# An antibody against a muconolactone isomerase domain

The target is a muconolactone isomerase domain-containing protein from Rhodococcus, possibly one domain of a longer chain. Its site spans helical surfaces, adjoining loops and a short stretch of strand.

Target sequence: MKFVVIATPVPSVDRTPLQAEETRAVQSLHSRGVIERVYSRVDGAQSYTFVEAESAAAARAEIEHLPFYIAGAMTVEIHEVRHVL

Starting antibody Fv: VH: EVQLVESGPALVKPTQTLTLTCSFSGFSFDSYKVRASWIRQPPGKALEWLALINLAKGIKYITYSSSLKTRLTISKDTSKSQVVLTMTNMDPVDTATYYCARAPYVESTQRFTFDLWGRGTLVTVSS VL: QPVLTQPPSASGTPGQRVTISCSGSSSNIGGNSISWYQQVPGTAPKLLIYGNSNRPSGVPDRFSGSKSATSASLAISGLQSEDEADYYCAAGPGGAGPQAVFGGGTKLTVL

Here is the predicted structure of the unmutated complex.
């Protein structure tokens, strides 16, 4: 199943100290085939991560282990999507 | 051994501002995976969550009870291992025992769980 | 209003099995991990169950927890007089956004 994860930074939380750990976690999810692709909005207001998982609960579990999420540095919305083209 | 101790006034007059301090011993504020919270309990009534703060230095993640957020401020002092709550415009209905609690992130549940509570401090608001 | 609903009281005799329910919705229970807290009168709450069914060190195995899509349950087997206390279910806190929510509490009387 495919999901889009919409992440919004929490402006009051400085995530710079966590950036290296977040990058490693995202790279690990990508190498495992969980994260297919990540897009950042040009203005930096949101990011869009495309996830392959067995269920919405599985997708949410992978995202909720991310350092930025645990620290409260971002909020997330998760929506199931399907391939159209 | 980790301990949490609440301190502050036992008596507050209506309209005054309450300031409570939670002092941690045996625990350092260095992990983004640990939060602290204030919870209150009016005499004979249920627990009510008030506020939550991430304990890591440099991480300013704070949430408040939506019904009380205009009256609450939570802060931390990492050098003193303290968490401070202020509550403005106190009223007799705010009479309660005020607890602080530690909430580590539990990997298996992916949630923060209140694993350790202070003894509580009774605050009476009386005219 | 409370988001999590518990019966205000429960009772049993020594040696019996008692269950305490925690009712909510798919949004607060179904999407969350439920914890239970024991509060002996005059004392602070103590973590009893986390992750729906896990016991922290020092909690007897006669305490057990379970969860469904819209409810959670605490079971106490082999009821003892020292189990007389107030019991609270709780959901959260999660990552960003979610807040902690406590049930209204259940007073357990051991007859």
């Amino acid at each position: 199943m495919k999901f889009v994860v919409i992440a919004t930074p929490v402006p009051s939380v400085d995530r710079t100290p966590l950036q290296a750990e977040e990058t490693r976690a995202v790279q690990s999810l990508h190498s495992r085939g969980v994260i297919e692709r990540v897009y950042s909005r040009v203005d930096g207001a949101q990011s869009y991560t495309f996830v392959e998982a067995e269920s919405a609960a599985a997708a949410r579990a992978e995202i909720e282990h991310l350092p930025f999420y645990i620290a409260g540095a971002m909020t997330v919305e998760i929506h199931e999507v399907r391939h159209v083209l | 051994e980790v301990q949490l101790v609440e301190s502050g006034p036992a008596l507050v007059k209506p309209t005054q501002t309450l300031t409570l301090t939670c002092s941690f011993s045996g625990f350092s504020f260095d992990s983004y995976k640990v939060r602290a919270s204030w919870i209150r309990q009016p005499p004979g009534k249920a627990l009510e969550w008030l506020a939550l703060i991430n304990l890591a230095k440099g991480i300013k993640y704070i949430t408040y009870s939506s019904s009380l957020k205009t009256r609450l401020t939570i802060s931390k002092d990492t050098s003193k291992s303290q968490v401070v709550l202020t509550m403005t415009n106190m009223d007799p209905v705010d009479t309660a025992t005020y607890y602080c609690a530690r909430a580590p992130y539990v990997e298996s549940t992916q949630r923060f769980t209140f694993d350790l509570w202070g003894r509580g401090t009774l605050v009476t608001v009386s005219s | 209003q409370p988001v999590l609903t518990q019966p205000p009281s429960a009772s049993g005799t020594p040696g019996q099995r008692v269950t305490i329910s925690c009712s909510g919705s798919s949004s607060n229970i179904g999407g969350n991990s439920i914890s239970w807290y024991q509060q002996v009168p005059g004392t602070a709450p103590k973590l009893l169950i986390y992750g729906n069914s896990n016991r922290p060190s020092g909690v007897p195995d006669r305490f057990s927890g379970s969860k469904s899509a819209t409810s959670a349950s605490l079971a106490i087997s082999g009821l003892q007089s020292e189990d007389e206390a107030d019991y609270y279910c709780a959901a959260g806190p999660g990552g960003a956004g979610p807040q902690a929510v406590f049930g209204g509490g259940t007073k357990l009387t051991v007859l």

Numbering runs sequentially along each chain, and the binder's residues are marked heavy or light. All structures and binding changes here are computed, not measured. Each step is compared with the incumbent, the best design so far.

## The heavy-chain face

Does swapping heavy G to L at position 58 and light S to G at 33 tend to improve or spoil binding? The glycine grazes target D14, and the serine has no steady contact.

It greatly improves predicted binding, and both swaps enter the incumbent. Heavy L58 packs on target P17, as heavy I59 now does, while light G33 makes no lasting contact. Covering the nonpolar proline ring probably helps, though neither swap is tested alone.

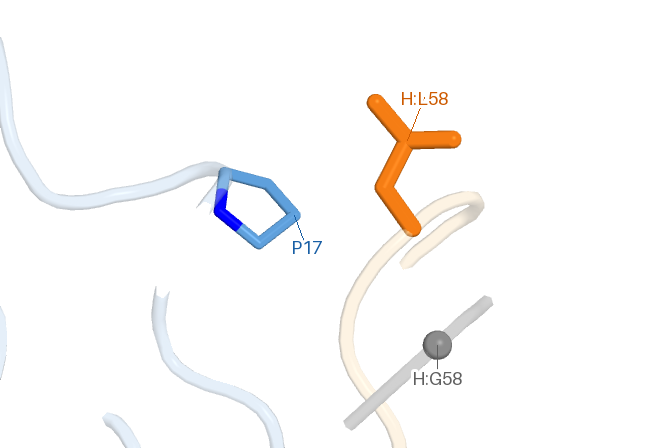
Heavy G to L at 58 beside target P17, with old side chains gray, new ones orange and target residues blue. These views use one predicted model apiece and draw its polar contacts as dashes; the text follows the consensus of the predictions, so the two can differ.

Heavy Y to R at 32 with R to Y at 35 would impair recognition: true? Y32 lies against target L18, P67, I70, A71 and E21, hydrogen-bonding to the last; R35 brushes I70 and G72.

True, predicted recognition is badly impaired, and the model cannot place the binder reliably. Arginine might pair with E21, but probably replaces the ring poorly on this largely nonpolar patch.

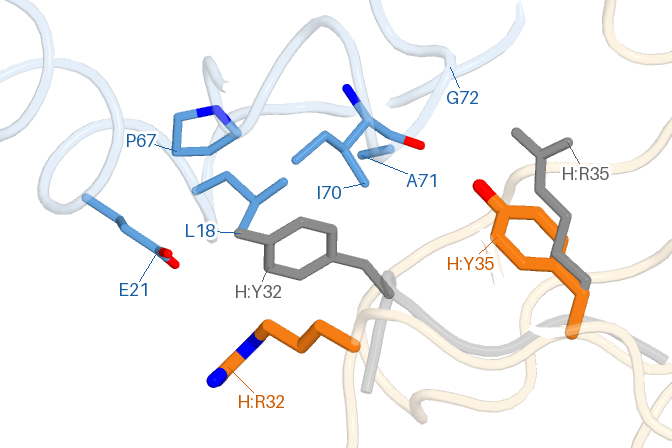
Heavy Y to R at 32 and R to Y at 35, overlaid on the earlier pose near target E21, I70 and G72.

Do heavy I to A at 59, Y to F at 61 and E to D at 107 help, hurt or do neither? I59 rests on target R15, P17 and L18, Y61 on V13 and G72, and E107 just reaches H65.

They hurt considerably in the prediction. F61 keeps the ring's contacts, but A59 only skims D14 and L18, and D107 has no steady partner. Heavy Q110 also loses its hydrogen bonds to A61 and H65. The shorter side chains may loosen both ends of the interface.

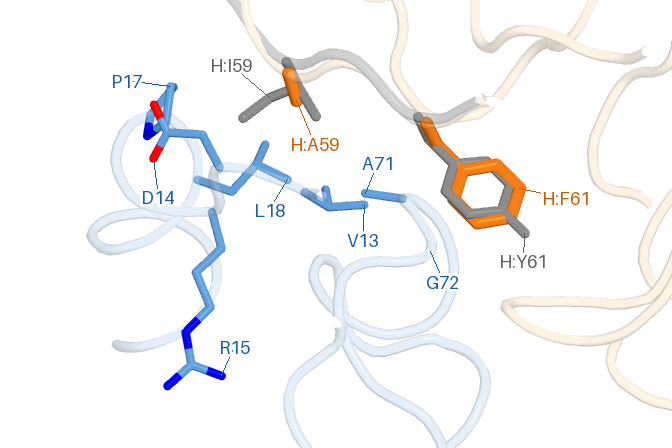
Heavy I to A at 59 and Y to F at 61 near target V13, P17, L18 and G72.

What do heavy I to W at 59 and light G to I at 94 do to binding? The isoleucine covers target R15, P17 and L18; the glycine grazes Y69 and I70.

They tend to spoil it, by a wide computed margin, and no dependable pose emerges. Either bulky replacement could crowd the interface.

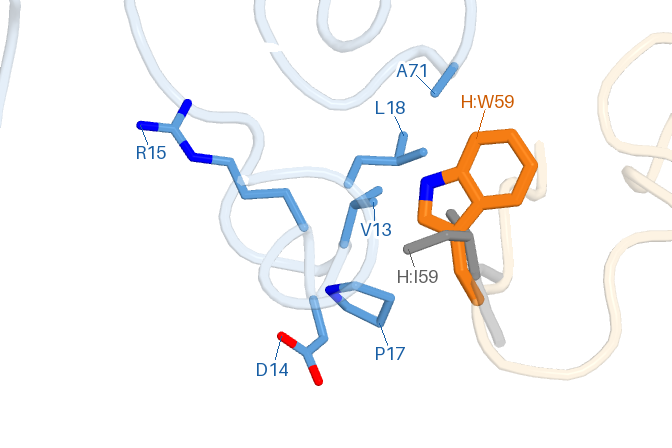
Heavy I to W at 59, overlaid on the earlier pose near target R15, P17 and L18.

Would heavy Y to H at 61 with light G to S at 95 impair recognition? The tyrosine sits on target V13 and G72, and the glycine lightly touches Y69, I70 and G72.

Yes, modelled recognition falls steeply. Yet H61 keeps the same partners and S95 packs on Y69, so the contacts do not explain the drop.

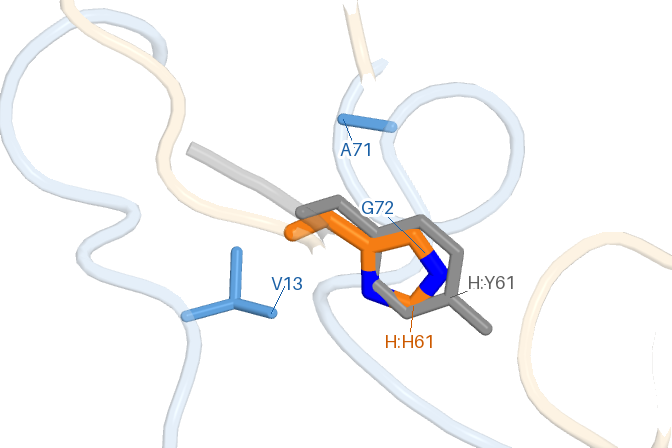
Heavy Y to H at 61 near target V13, A71 and G72.

How do heavy Y to W at 32, R to I at 35 and F to P at 112 rate? All border target I70: Y32 and F112 pack against it, while R35 is marginal.

They hurt, with a large predicted loss and an uncertain pose. Tryptophan may fit poorly in tyrosine's place, and proline could distort CDR-H3.

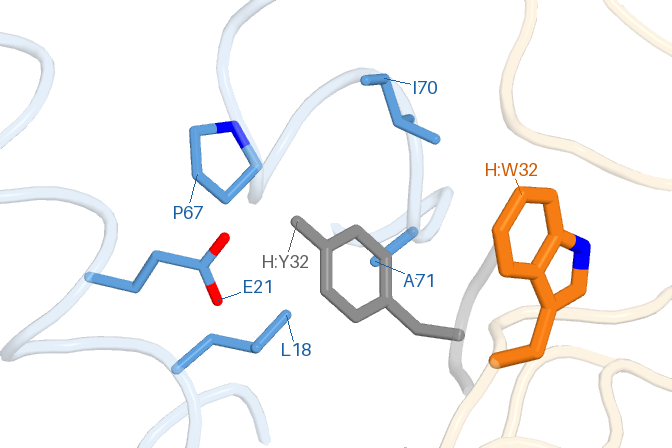
Heavy Y to W at 32, overlaid on the earlier pose near target L18, E21 and I70.

Is binding improved or spoiled by heavy Y to D at 32, K to V at 33 and N to E at 54? Y32 bridges target E21 and the nonpolar patch, K33 leans on I70, and N54 skims A71.

Predicted binding is badly spoiled, with no trustworthy placement. Aspartate removes the ring and would bring negative charge near E21, a plausible part of the cost.

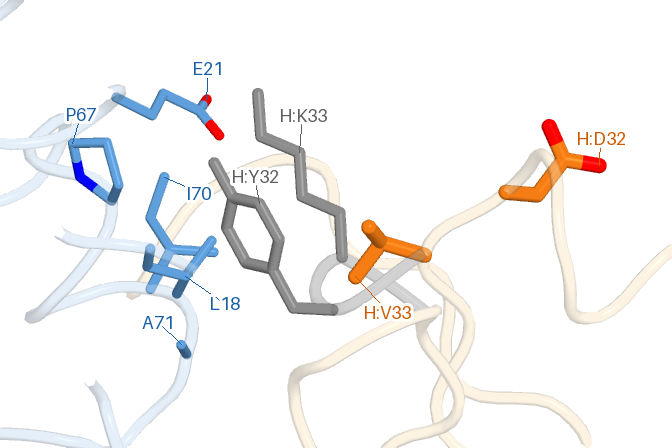
Heavy Y to D at 32 and K to V at 33, overlaid on the earlier pose near target E21 and I70.

Heavy Y to F at 105 with light A to G at 96 would impair recognition: true? The tyrosine packs on target I70 and hydrogen-bonds to the E64 backbone; the alanine rests on G72.

True, the model expects a severe loss and settles on no pose. Only a hydroxyl and a methyl disappear, so the hydrogen bond, the packing or the shape of CDR-L3 may matter.

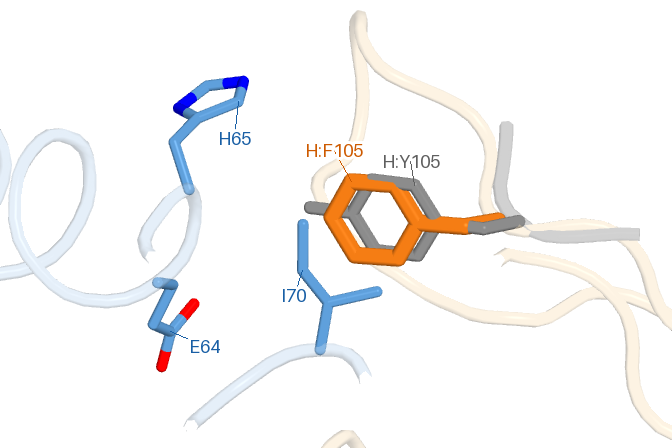
Heavy Y to F at 105 near target E64, H65 and I70.

## The light-chain loops and their neighbours

Are light G to R at 31 and A to G at 100 helpful, harmful or neutral? Neither original residue touches the target steadily.

They help predicted binding, and both are carried forward. R31 forms a salt bridge with target E64 and packs on R60, while G100 has no lasting contact. The bridge plausibly outweighs repulsion between the neighbouring arginines, though the swaps are not separated.

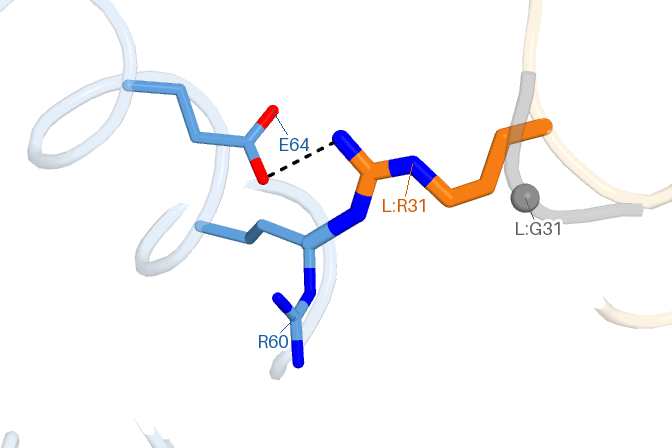
Light G to R at 31 near target R60 and E64, with the earlier binder overlaid on the variant's pose.

Do light G to S at 94 and A to Y at 96 tend to improve or spoil binding? G94 brushes target Y69 and I70, and A96 sits against G72.

They spoil it markedly in the model, leaving the pose unresolved. Tyrosine may fit poorly here, or the loop may need glycine's flexibility at 94.

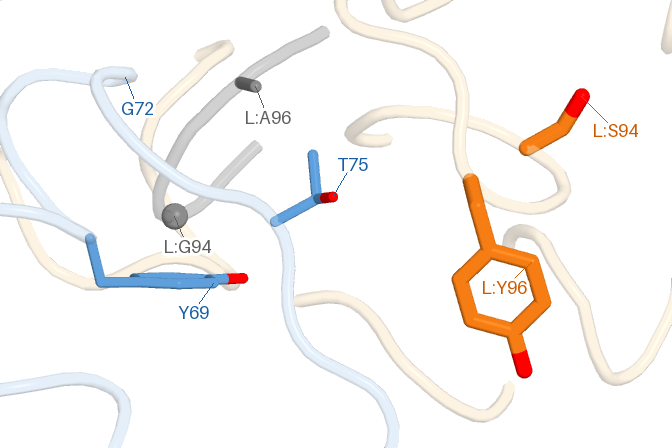
Light A to Y at 96 and G to S at 94, overlaid on the earlier pose near target Y69, G72 and T75.

Is it true that heavy Y to M at 32 with light G to I at 95 impairs recognition? The tyrosine meets target L18, E21, P67, I70 and A71; the glycine grazes Y69, I70 and G72.

It is: computed recognition drops sharply, without a credible pose. Methionine is nonpolar but lacks the flat ring and hydroxyl, and isoleucine may strain CDR-L3.

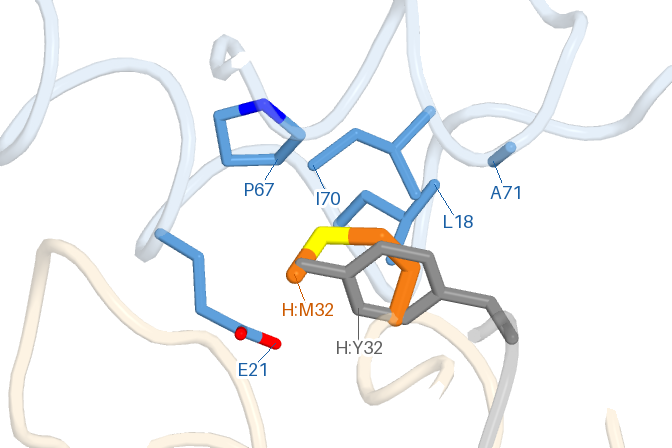
Heavy Y to M at 32 near target L18, E21, P67 and I70.

What is the verdict on heavy Y to S at 61 with light G to R at 95? Y61 now packs only on target G72, which G95 skims along with Y69 and I70.

They hurt the prediction greatly, and placement is unreliable. Serine probably gives up the cover over G72, while arginine may find little room.

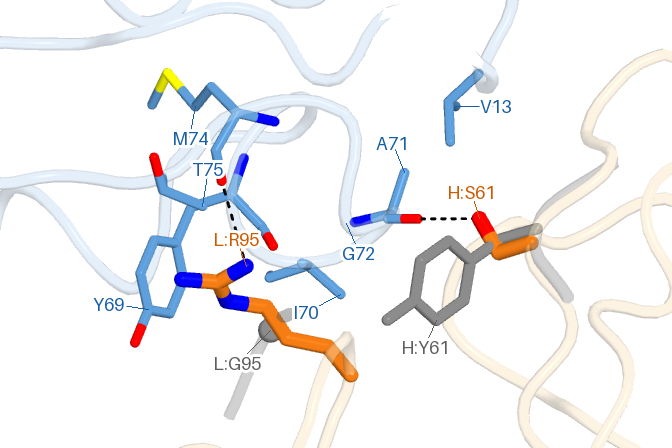
Light G to R at 95 and heavy Y to S at 61 near target Y69, I70 and G72.

## Across the rim and centre

Do heavy Y to R at 61 and E to A at 107 improve binding or spoil it? The tyrosine lies on target G72, and the glutamate just reaches H65.

They are predicted to spoil it severely, with no settled pose. Arginine may suit this uncharged spot poorly, and alanine cannot offer H65 a polar partner.

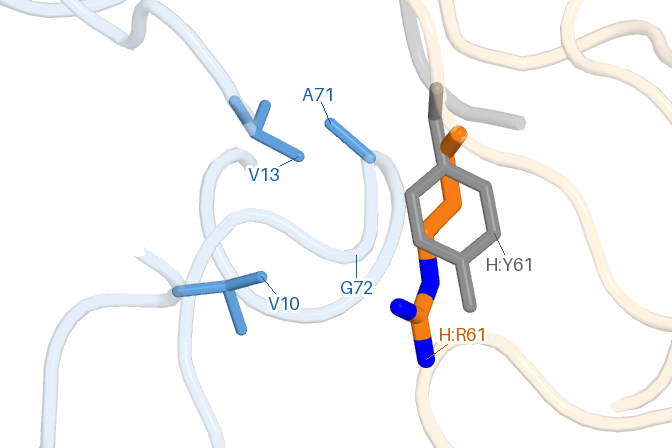
Heavy Y to R at 61 near target V10, V13 and G72.

Heavy I to K at 59 with light R to N at 31 would impair recognition: true? I59 covers target R15, P17 and L18, while R31 pairs with E64 beside R60.

True, expected recognition is much poorer and the pose is in doubt. Lysine would bring charge to nonpolar surface near R15, and asparagine cannot form the salt bridge.

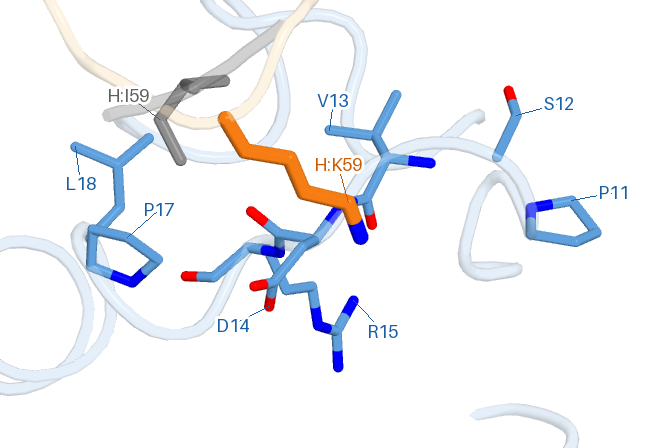
Heavy I to K at 59, overlaid on the earlier pose near target R15, P17 and L18.

Do heavy Y to R at 32, heavy F to M at 112 and light G to N at 95 help, hurt or do neither? Y32 and F112 press on target I70, which G95 only grazes.

They hurt substantially in the computation, and no firm pose appears. Removing both aromatic rings from I70 is a likely contributor.

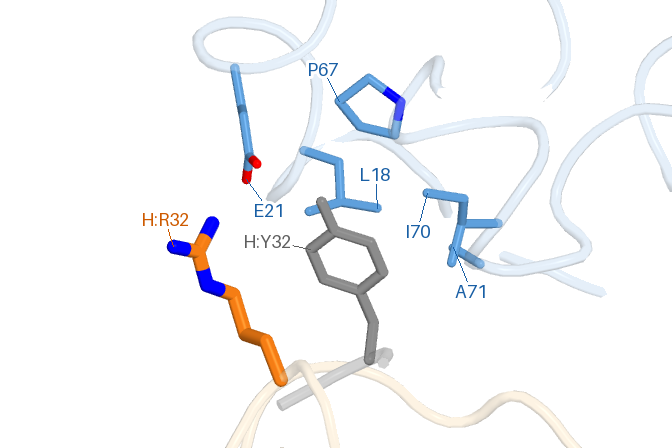
Heavy Y to R at 32, overlaid on the earlier pose near target E21, P67 and I70.

Which way does binding move with heavy L to G at 58, heavy I to V at 59 and light R to G at 31? L58 and I59 share target P17, and R31 bridges to E64.

Predicted binding is far worse, with no convincing placement. The swaps undo parts of both earlier gains and shorten residue 59, probably weakening both edges.

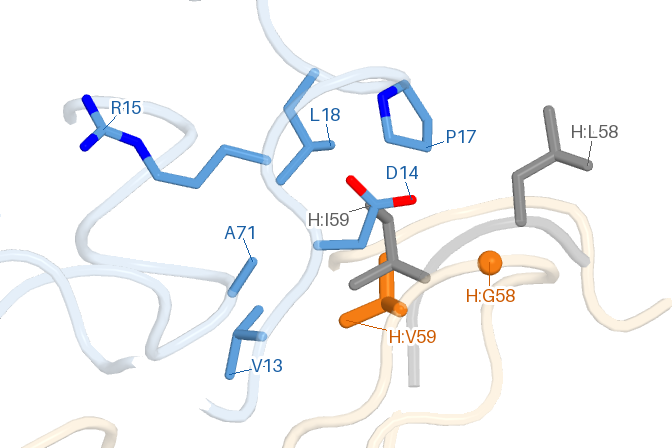
Heavy I to V at 59 and L to G at 58 near target R15, P17 and L18.

Would heavy A to S at 56, heavy F to Y at 112 and light A to H at 96 impair recognition? A56 has no steady contact, F112 packs on target I70, and A96 on G72.

No, predicted recognition improves, and all three are kept. Y112 hydrogen-bonds to the I70 backbone, H96 spreads over V10, G72 and T75, and S56 has no lasting partner. The added bond and broader packing may both contribute.

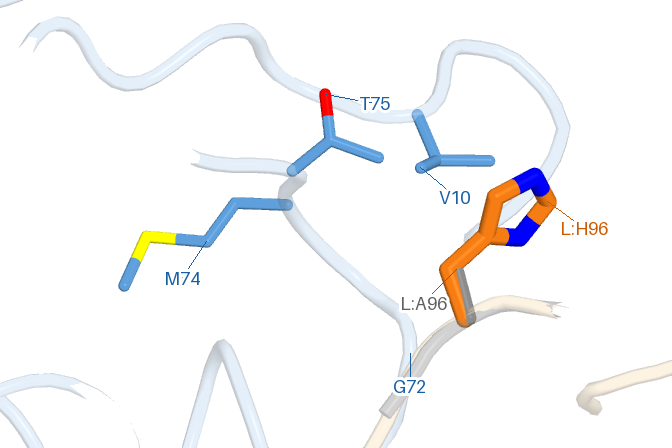
Light A to H at 96 near target V10, G72 and T75.

## The whole interface

This last incumbent is the best overall, with a confidently modelled interface and far better predicted binding than the start. It carries heavy S56, L58 and Y112, and light R31, G33, H96 and G100.

Final sequence: VH: EVQLVESGPALVKPTQTLTLTCSFSGFSFDSYKVRASWIRQPPGKALEWLALINLSKLIKYITYSSSLKTRLTISKDTSKSQVVLTMTNMDPVDTATYYCARAPYVESTQRYTFDLWGRGTLVTVSS VL: QPVLTQPPSASGTPGQRVTISCSGSSSNIGRNGISWYQQVPGTAPKLLIYGNSNRPSGVPDRFSGSKSATSASLAISGLQSEDEADYYCAAGPGGHGPQGVFGGGTKLTVL

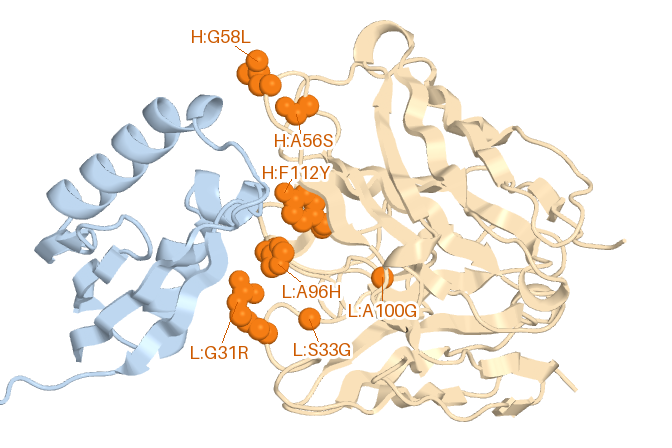
The final complex, with target pale blue, binder pale orange and changed side chains as orange spheres.

What does this target want from a binder? Every step combines swaps, so single-position preferences are inferences. The predictions favor enclosing target I70: heavy Y32, K33 and Y105 pack against it, while heavy R35 and Y112 hydrogen-bond to its backbone. Y32 also covers the surrounding nonpolar patch and bonds to E21, and every variant replacing it fares much worse.

At the rim, they favor aliphatic heavy L58 and I59 over P17, aromatic heavy Y61 over V13 and G72, and light H96 against V10, G72 and T75. The polar side suits a long, positive light R31 reaching E64, with heavy E107 and Q110 hydrogen-bonding to H65.

They argue against shrinking, enlarging or charging heavy 59, replacing the tyrosines at heavy 32, 61 and 105, and adding side chains to the glycines at light 94 and 95.